Interviewer: The target is the disulfide bond formation protein DsbA: MSDSTTAPASPVVVEAWFDLQCPDCFQALDDVRALREKYGDRLDVQLRHFPLAKHKHAYAAAQAAEEAFEQGKGWAYAEALLARTAELGERGEPVLMEVASELGLDAEEFDTALIDGRHLLTVDADEAEGKAIKVTGTPTYVVDGVRLDGGQSQDGLRGRIEEIADRLLAG

The starting minibinder is: SSLSKKERKKLKRMLRTPKGRRARKRKLEKQMAELKVLMVELRAAIAALRAAGDLGPRYQRYRSQLQRDVKRYARVRAEYQAI

Predicted structure:
């Protein structure tokens, strides 16, 4: 019995504080993809909701993404929606359903989830935590408790994330 | 909004000052907190009825009330964020 299971090392968690109507968050997807490519399963990018008040449909979009996560296609949904931020801003909730349909999500359950508010509290809890840790814009990343934002510029932001991740993985 | 003409005028006056804005925010926070409690209770009640296979008039009434409370919550939240 010398080799009982050792729990696998936990991945480095990168919290991506996004607004799903934010064009800058669409641009940030390049960094998300690069981080996933470099670290594989040693790094986990987690979507955290920070819907900005100026974006009329961001609150509904966050709830829709949570339903997509429930159905196993959360990041695919979030990324597809971010590719259409101008359209979402102009057309609103129909875009949320179109993306769900394009990804083959359960349309009846998705529509019900947008109506019955099942994800409201999750999105509100994210927003409250984001405010408590001084998230003021999107995209913002949190890695090992360090808040990194590139609201003015994203140059070097991925490099800073990688520096922290490499340190944690070495230790 | 379903505010009366008198209510809209009073709200407009209140929002002209920082003290009035803070008072309105506090009222909206209370409304949101109350709605959160009601929605949690309604979701639990709906889930229990569904698990028991009781999908009759009480189940339908609870679902309808939940939809109304969710819509009211969204409106209150939007006003709160605008202040």
């Amino acid at each position: 019995m010398s080799d009982s299971t050792t729990a696998p090392a936990s991945p480095v968690v990168v919290e991506a504080w996004f607004d799903l109507q934010c064009p800058d968050c669409f641009q940030a997807l390049d960094d998300v993809r690069a981080l996933r490519e470099k670290y594989g399963d040693r790094l986990d990018v987690q979507l955290r909701h920070f819907p900005l008040a100026k974006h009329k449909h961001a609150y509904a979009a966050a709830q829709a993404a949570e339903e997509a996560f429930e159905q196993g296609k959360g990041w695919a949904y979030a990324e597809a929606l971010l590719a259409r931020t101008a359209e979402l801003g102009e057309r609103g909730e129909p875009v949320l359903m179109e993306v769900a349909s394009e990804l083959g999500l359960d349309a009846e359950e998705f529509d019900t989830a947008l109506i019955d508010g099942r994800h409201l509290l999750t999105v509100d809890a994210d927003e409250a935590e984001g405010k408590a840790i001084k998230v003021t814009g999107t995209p913002t990343y949190v890695v090992d408790g360090v808040r990194l934002d590139g609201g003015q510029s994203q140059d070097g932001l991925r490099g800073r994330i990688e520096e922290i991740a490499d340190r944690l993985l070495a230790g | 909004s379903s505010l009366s003409k008198k209510e809209r005028k009073k709200l407009k006056r209140m929002l002209r000052t920082p003290k009035g804005r803070r008072a309105r925010k506090r009222k909206l926070e209370k409304q949101m907190a109350e709605l959160k409690v009601l929605m949690v209770e309604l979701r639990a009640a709906i889930a229990a009825l569904r698990a028991a296979g009781d999908l009759g008039p009480r189940y339908q009434r609870y679902r309808s009330q939940l939809q109304r409370d969710v819509k009211r919550y969204a409106r209150v939240r939007a006003e709160y964020q605008a202040i």

Designer: Every structure and outcome here is a computational prediction, not a measurement.

Interviewer: The first variant puts histidine in place of the binder's Leu66, which packs against the target's Asp116. Gain or loss for binding?

Designer: A large predicted loss, with no reliable pose. Histidine's polar ring may fit poorly where leucine sat. The starting design stays.

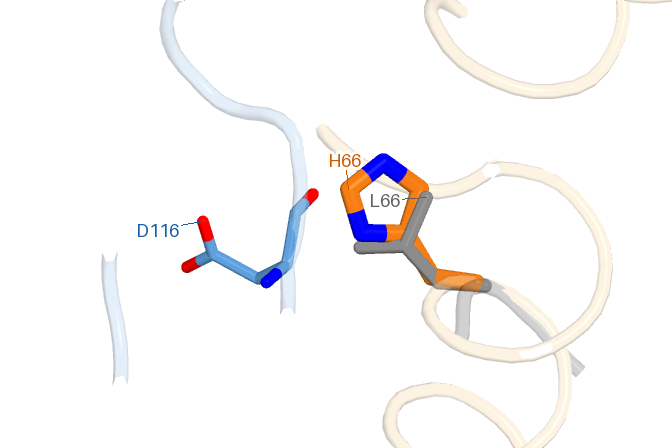
Histidine in place of Leu66 by the target's Asp116, with the old side chain gray, the new one orange and the target blue. In every panel, a dashed line is a polar contact in that particular model; only those that persist from model to model count as bonds in the text.

Interviewer: Next come methionine in place of Val40, arginine in place of Leu66 and glutamine in place of Arg77. Val40 has no steady contact, while Arg77 rests on the target's Tyr59 and forms salt bridges with Asp124 and Glu127. What's the effect?

Designer: Strongly negative, as modelled, and no convincing complex forms. Removing the charge facing those acids may hurt, but any of the substitutions could be responsible.

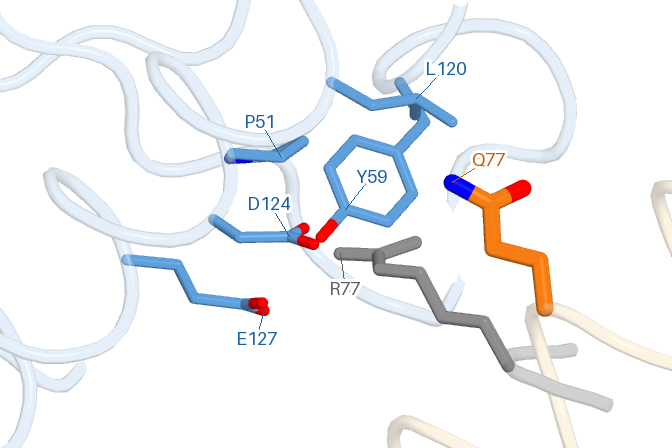
Glutamine in place of Arg77, with the target's Tyr59, Asp124 and Glu127.

Interviewer: Is arginine in place of Lys36 bad news? That second-helix lysine lies against the target's Leu121 and pairs with Asp124.

Designer: No, it's predicted to be good news, and becomes the best design so far. Arg36 keeps the Leu121 contact without the salt bridge, and the binder's Gln81 gains a hydrogen bond to the target's Lys131. A small shift in seating may help, though the contacts don't clearly explain the gain.

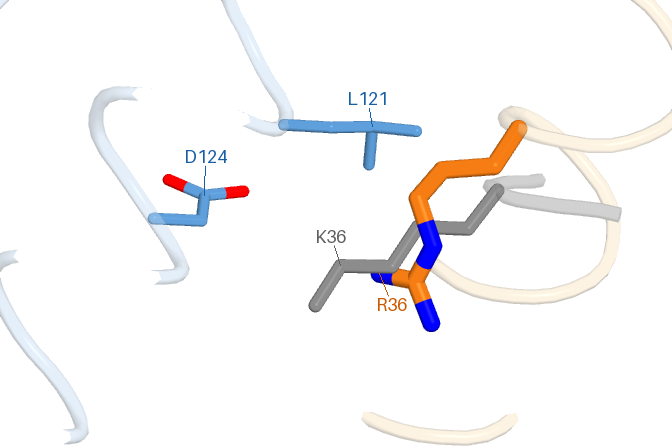
Arginine in place of Lys36, beside the target's Leu121 and Asp124.

Interviewer: Now add glutamine in place of Arg43 and tryptophan in place of Tyr73. Arg43 hydrogen-bonds to the target's backbone at Asp116 and Gly117 and touches Arg118; Tyr73 packs against Leu120 and Asp124, hydrogen-bonding to the latter. Will this bind worse?

Designer: No, far better by prediction, so both carry forward. Trp73 keeps the packing and hydrogen-bonds to the target's Tyr59, while Gln43 keeps the Gly117 bond. The binder's Arg50 gains a salt bridge to Glu109, though its Arg77 loses the one to Asp124. The larger ring may cover the surface better, and glutamine may ease repulsion from Arg118; their shares can't be separated.

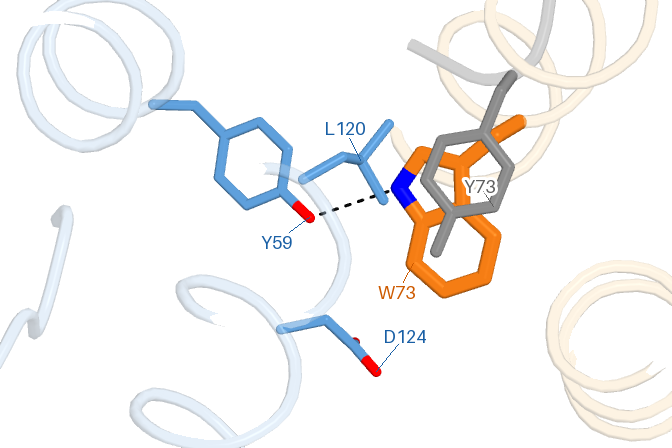
Tryptophan in place of Tyr73, among the target's Tyr59, Leu120 and Asp124.

Interviewer: Any benefit from proline in place of Ala82, a binder loop residue with no steady target contact?

Designer: None; it's a large predicted liability and is dropped. Proline makes no lasting contact either, while the binder's Arg50 loses its link to the target's Glu109, and Arg63 and Gln67 lose theirs to Asp116. A stiffer backbone might shift the binder in this setting.

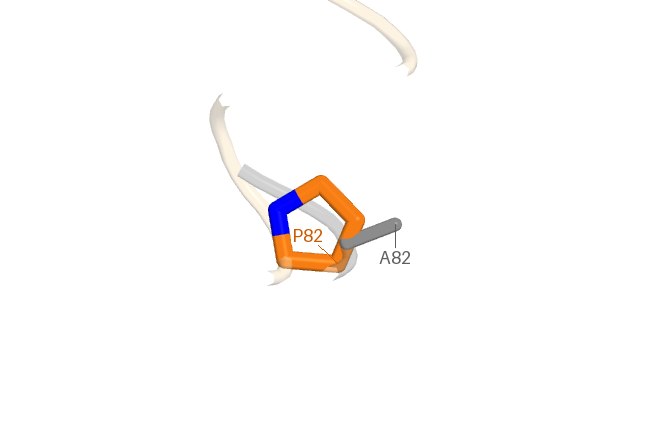
Proline in place of Ala82, with no target residue near enough to draw.

Interviewer: Take lysine in place of Arg50 and histidine in place of Arg77. Arg50 pairs with the target's Glu109, near the like-charged Arg118; Arg77 touches Tyr59 and pairs with Glu127. Gain or loss?

Designer: Seemingly a large loss. His77 still meets Tyr59 and hydrogen-bonds to Glu127, but Lys50 holds nothing steadily. That casts suspicion on lysine, with its shorter reach, without isolating it.

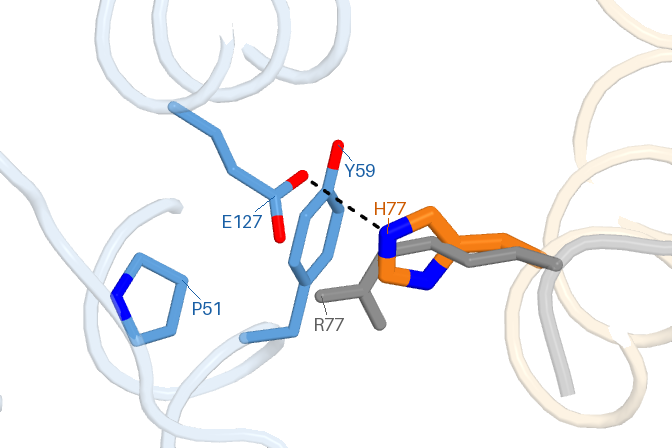
Histidine in place of Arg77, near the target's Pro51, Tyr59 and Glu127.

Interviewer: What's the effect of valine in place of both Arg36 and Gln43, with asparagine in place of Arg63? In the best design so far, these bond to the target's Asp124, Gly117 backbone and Asp116, respectively.

Designer: Negative, in the prediction. The binder sits differently, and none of the new residues keeps a steady contact. They are probably too short, and valine's side chain cannot hydrogen-bond.

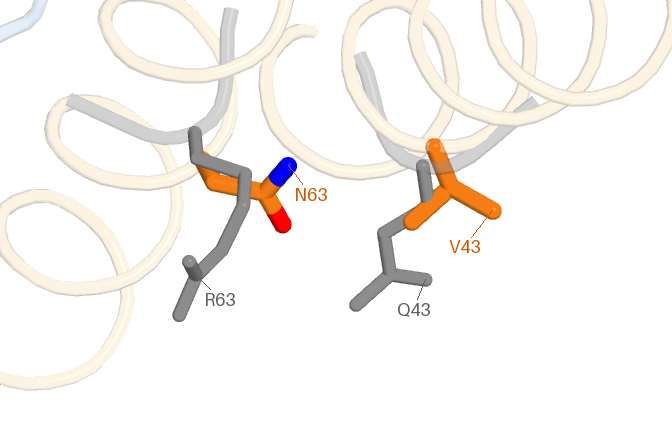
Valine in place of Gln43 and asparagine in place of Arg63, with no target residue near enough to draw.

Interviewer: Consider lysine in place of Leu66, histidine in place of Arg77 and proline in place of Ala82. Leu66 touches the target's Asp116, Arg77 meets Tyr59 and Glu127, and Ala82 is free. Bad news?

Designer: No, good news as computed, making this the best design so far. Lys66 hydrogen-bonds to the target's backbone at Asp116 and Gly117, His77 keeps Tyr59 and Glu127 as partners, and Pro82 rests on Ala53. The binder's Gln81 gains bonds to Glu127 and the Pro51 backbone, and its Gln43 switches to the Arg118 backbone. Lysine's flexible amine plausibly suits exposed backbone oxygens, but no substitution earns sole credit. Proline hurt alone, so its effect seems to depend on context.

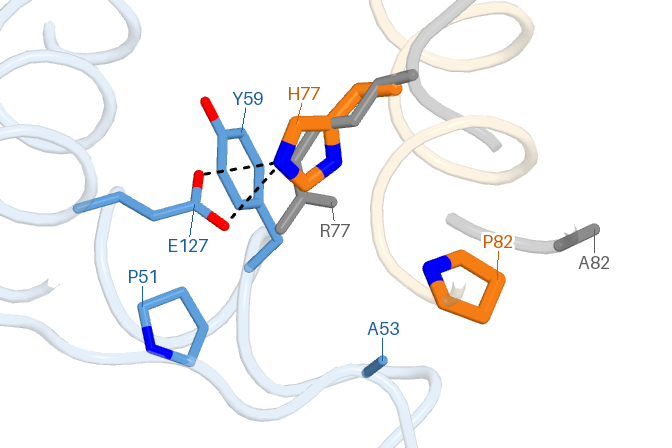
Histidine in place of Arg77 and proline in place of Ala82, with the target's Pro51, Ala53, Tyr59 and Glu127.

Interviewer: Next are tyrosine in place of Trp73, arginine in place of His77 and leucine in place of Gln81. Between them, the old residues engage the target's Pro51, Ala53, Tyr59, Leu120, Asp124 and Glu127. Will binding be worse?

Designer: Yes, far worse in the model, with no dependable pose. Tyrosine and arginine were tolerated earlier, so leucine's inability to make Gln81's hydrogen bonds is suspect, though the reversions may contribute.

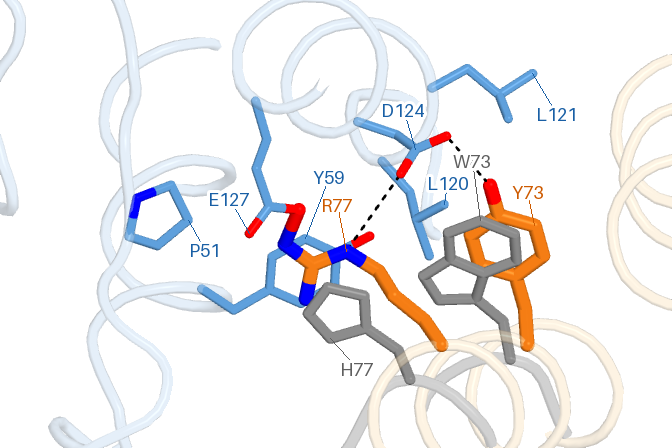
Tyrosine in place of Trp73 and arginine in place of His77, near the target's Tyr59, Leu120, Asp124 and Glu127.

Interviewer: Any benefit from alanine in place of Arg50 and tyrosine in place of Gln67? Arg50 now pairs with the target's Glu70 and Glu109; Gln67 touches Ile115 and hydrogen-bonds to Asp116.

Designer: None; they're a severe predicted liability, leaving the placement uncertain. Alanine cannot form salt bridges, and tyrosine may be too bulky.

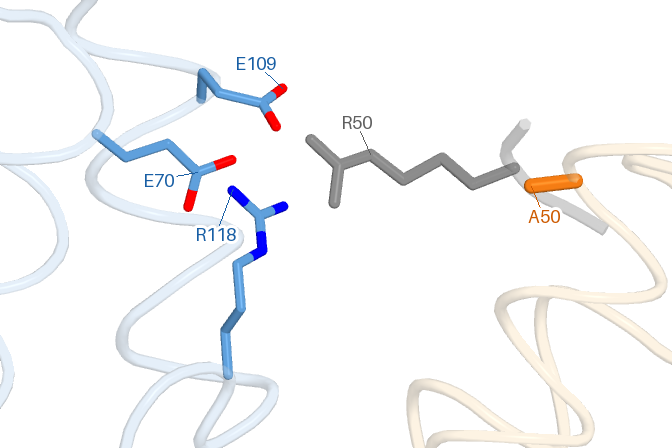
Alanine in place of Arg50, with the target's Glu70, Glu109 and Arg118.

Interviewer: How about arginine in place of Gln43, lysine in place of Arg50 and tyrosine in place of Trp73? Gln43 meets the target's Leu121 and Arg118 backbone, Arg50 the glutamates, and Trp73 Tyr59, Leu120 and Asp124. Gain or loss?

Designer: Seemingly a heavy loss, without a settled pose. It undoes an earlier favorable pair and repeats the suspect lysine; either could explain it.

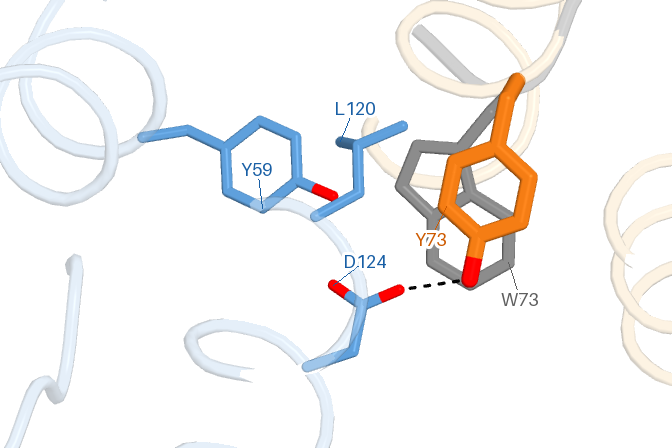
Tyrosine in place of Trp73, among the target's Tyr59, Leu120 and Asp124.

Interviewer: What's the effect of glutamine in place of Met39, which packs against the target's Leu120?

Designer: Strongly negative, by prediction. Gln39 only grazes Leu121, while the binder's Val40 loses the target's Leu121 and its Arg63 loses Asp116. This lone substitution suggests that a polar amide can't replace methionine's greasy contact with leucine.

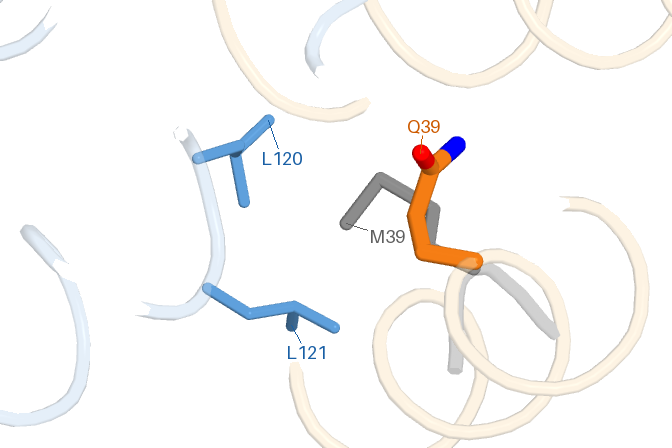
Glutamine in place of Met39, by the target's Leu120 and Leu121.

Interviewer: Is it bad news to put tyrosine in place of Arg36, histidine in place of Arg50 and glutamate in place of Gln81? The arginines pair with the target's Asp124, Glu70 and Glu109; Gln81 meets Pro51, Ala53 and Glu127.

Designer: Yes, very bad news as modelled, and no credible pose emerges. Removing positive charges and adding a negative one near Glu127 probably suits this acidic surface poorly.

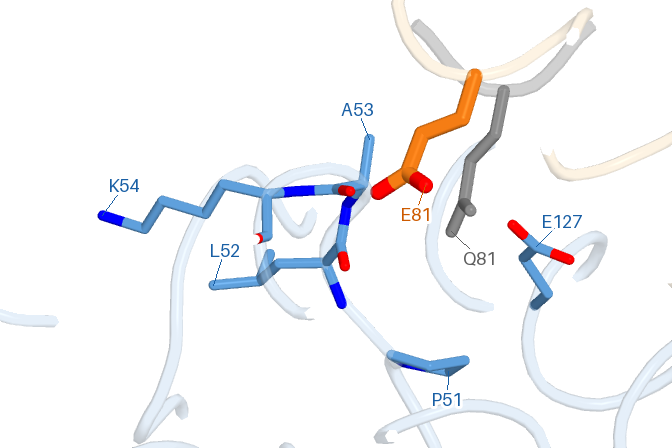
Glutamate in place of Gln81, near the target's Pro51, Ala53 and Glu127.

Interviewer: Take proline in place of Arg50, methionine in place of Gln67 and glutamine in place of His77. The old residues contact the target's Glu70 and Glu109, Ile115 and Asp116, and Tyr59 and Glu127, respectively. Will it bind worse?

Designer: Yes, far worse is the prediction, with the docking unresolved. Proline may disrupt the helix, methionine lacks the amide that bonded to Asp116, and glutamine has no ring to lay against Tyr59.

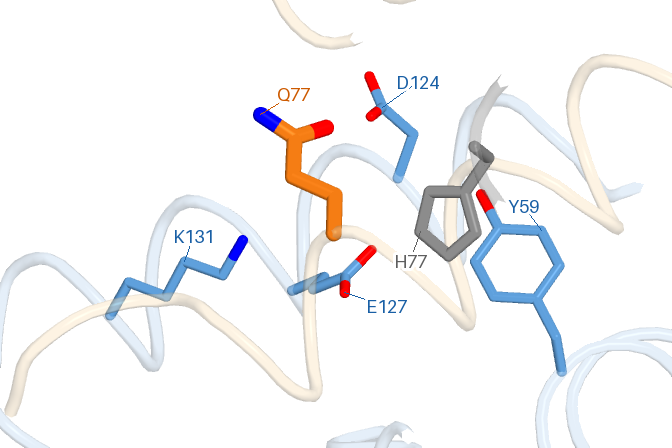
Glutamine in place of His77, with the target's Tyr59, Asp124, Glu127 and Lys131.

Interviewer: Any benefit from histidine in place of Arg50, the partner of the target's Glu70 and Glu109, with glutamate in place of Tyr80, which just brushes its Lys131?

Designer: None; this is a large computed liability, with no trustworthy pose. Histidine is shorter and mostly uncharged, so it likely can't hold those glutamates, though Glu80 may contribute too.

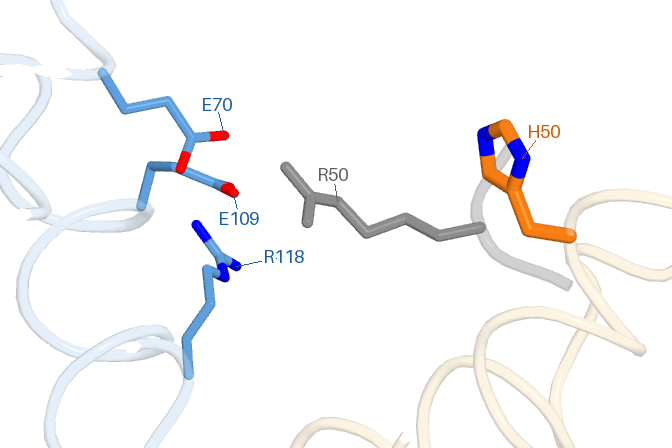
Histidine in place of Arg50, with the target's Glu70, Glu109 and Arg118.

Interviewer: Which design is best overall?

Designer: The eighth variant, carrying Arg36, Gln43, Lys66, Trp73, His77 and Pro82. It has a confident interface and is predicted to bind far better than the start: SSLSKKERKKLKRMLRTPKGRRARKRKLEKQMAELRVLMVELQAAIAALRAAGDLGPRYQRYRSQKQRDVKRWARVHAEYQPI

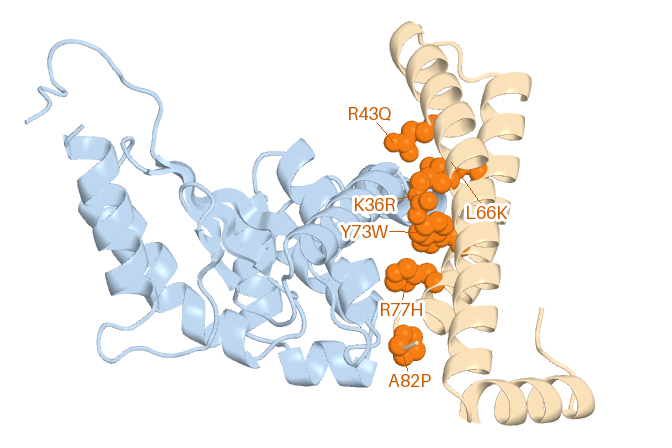
The final complex, with the target pale blue, the binder pale orange and side chains that differ from the start as orange spheres.

Interviewer: What does this target want from a binder?

Designer: The predictions favor nonpolar packing on the target's Leu120 and Leu121, supplied by the binder's Met39, Val40, Val70 and Trp73, with Trp73 and His77 also meeting Tyr59. Around that, they favor arginines at binder positions 36, 50 and 63, facing the target's Asp124, Glu70 and Glu109, and Asp116. Hydrogen-bonding side chains complete the interface: Gln43, Lys66 and Gln67 along the target's Asp116 to Arg118, and His77 and Gln81 at its Glu127.

They disfavor glutamine at binder position 39, histidine at 66, and proline at 82 without its accompanying substitutions. Every variant replacing Arg50 or Gln81 also fares far worse, though always alongside other changes, so both look worth keeping.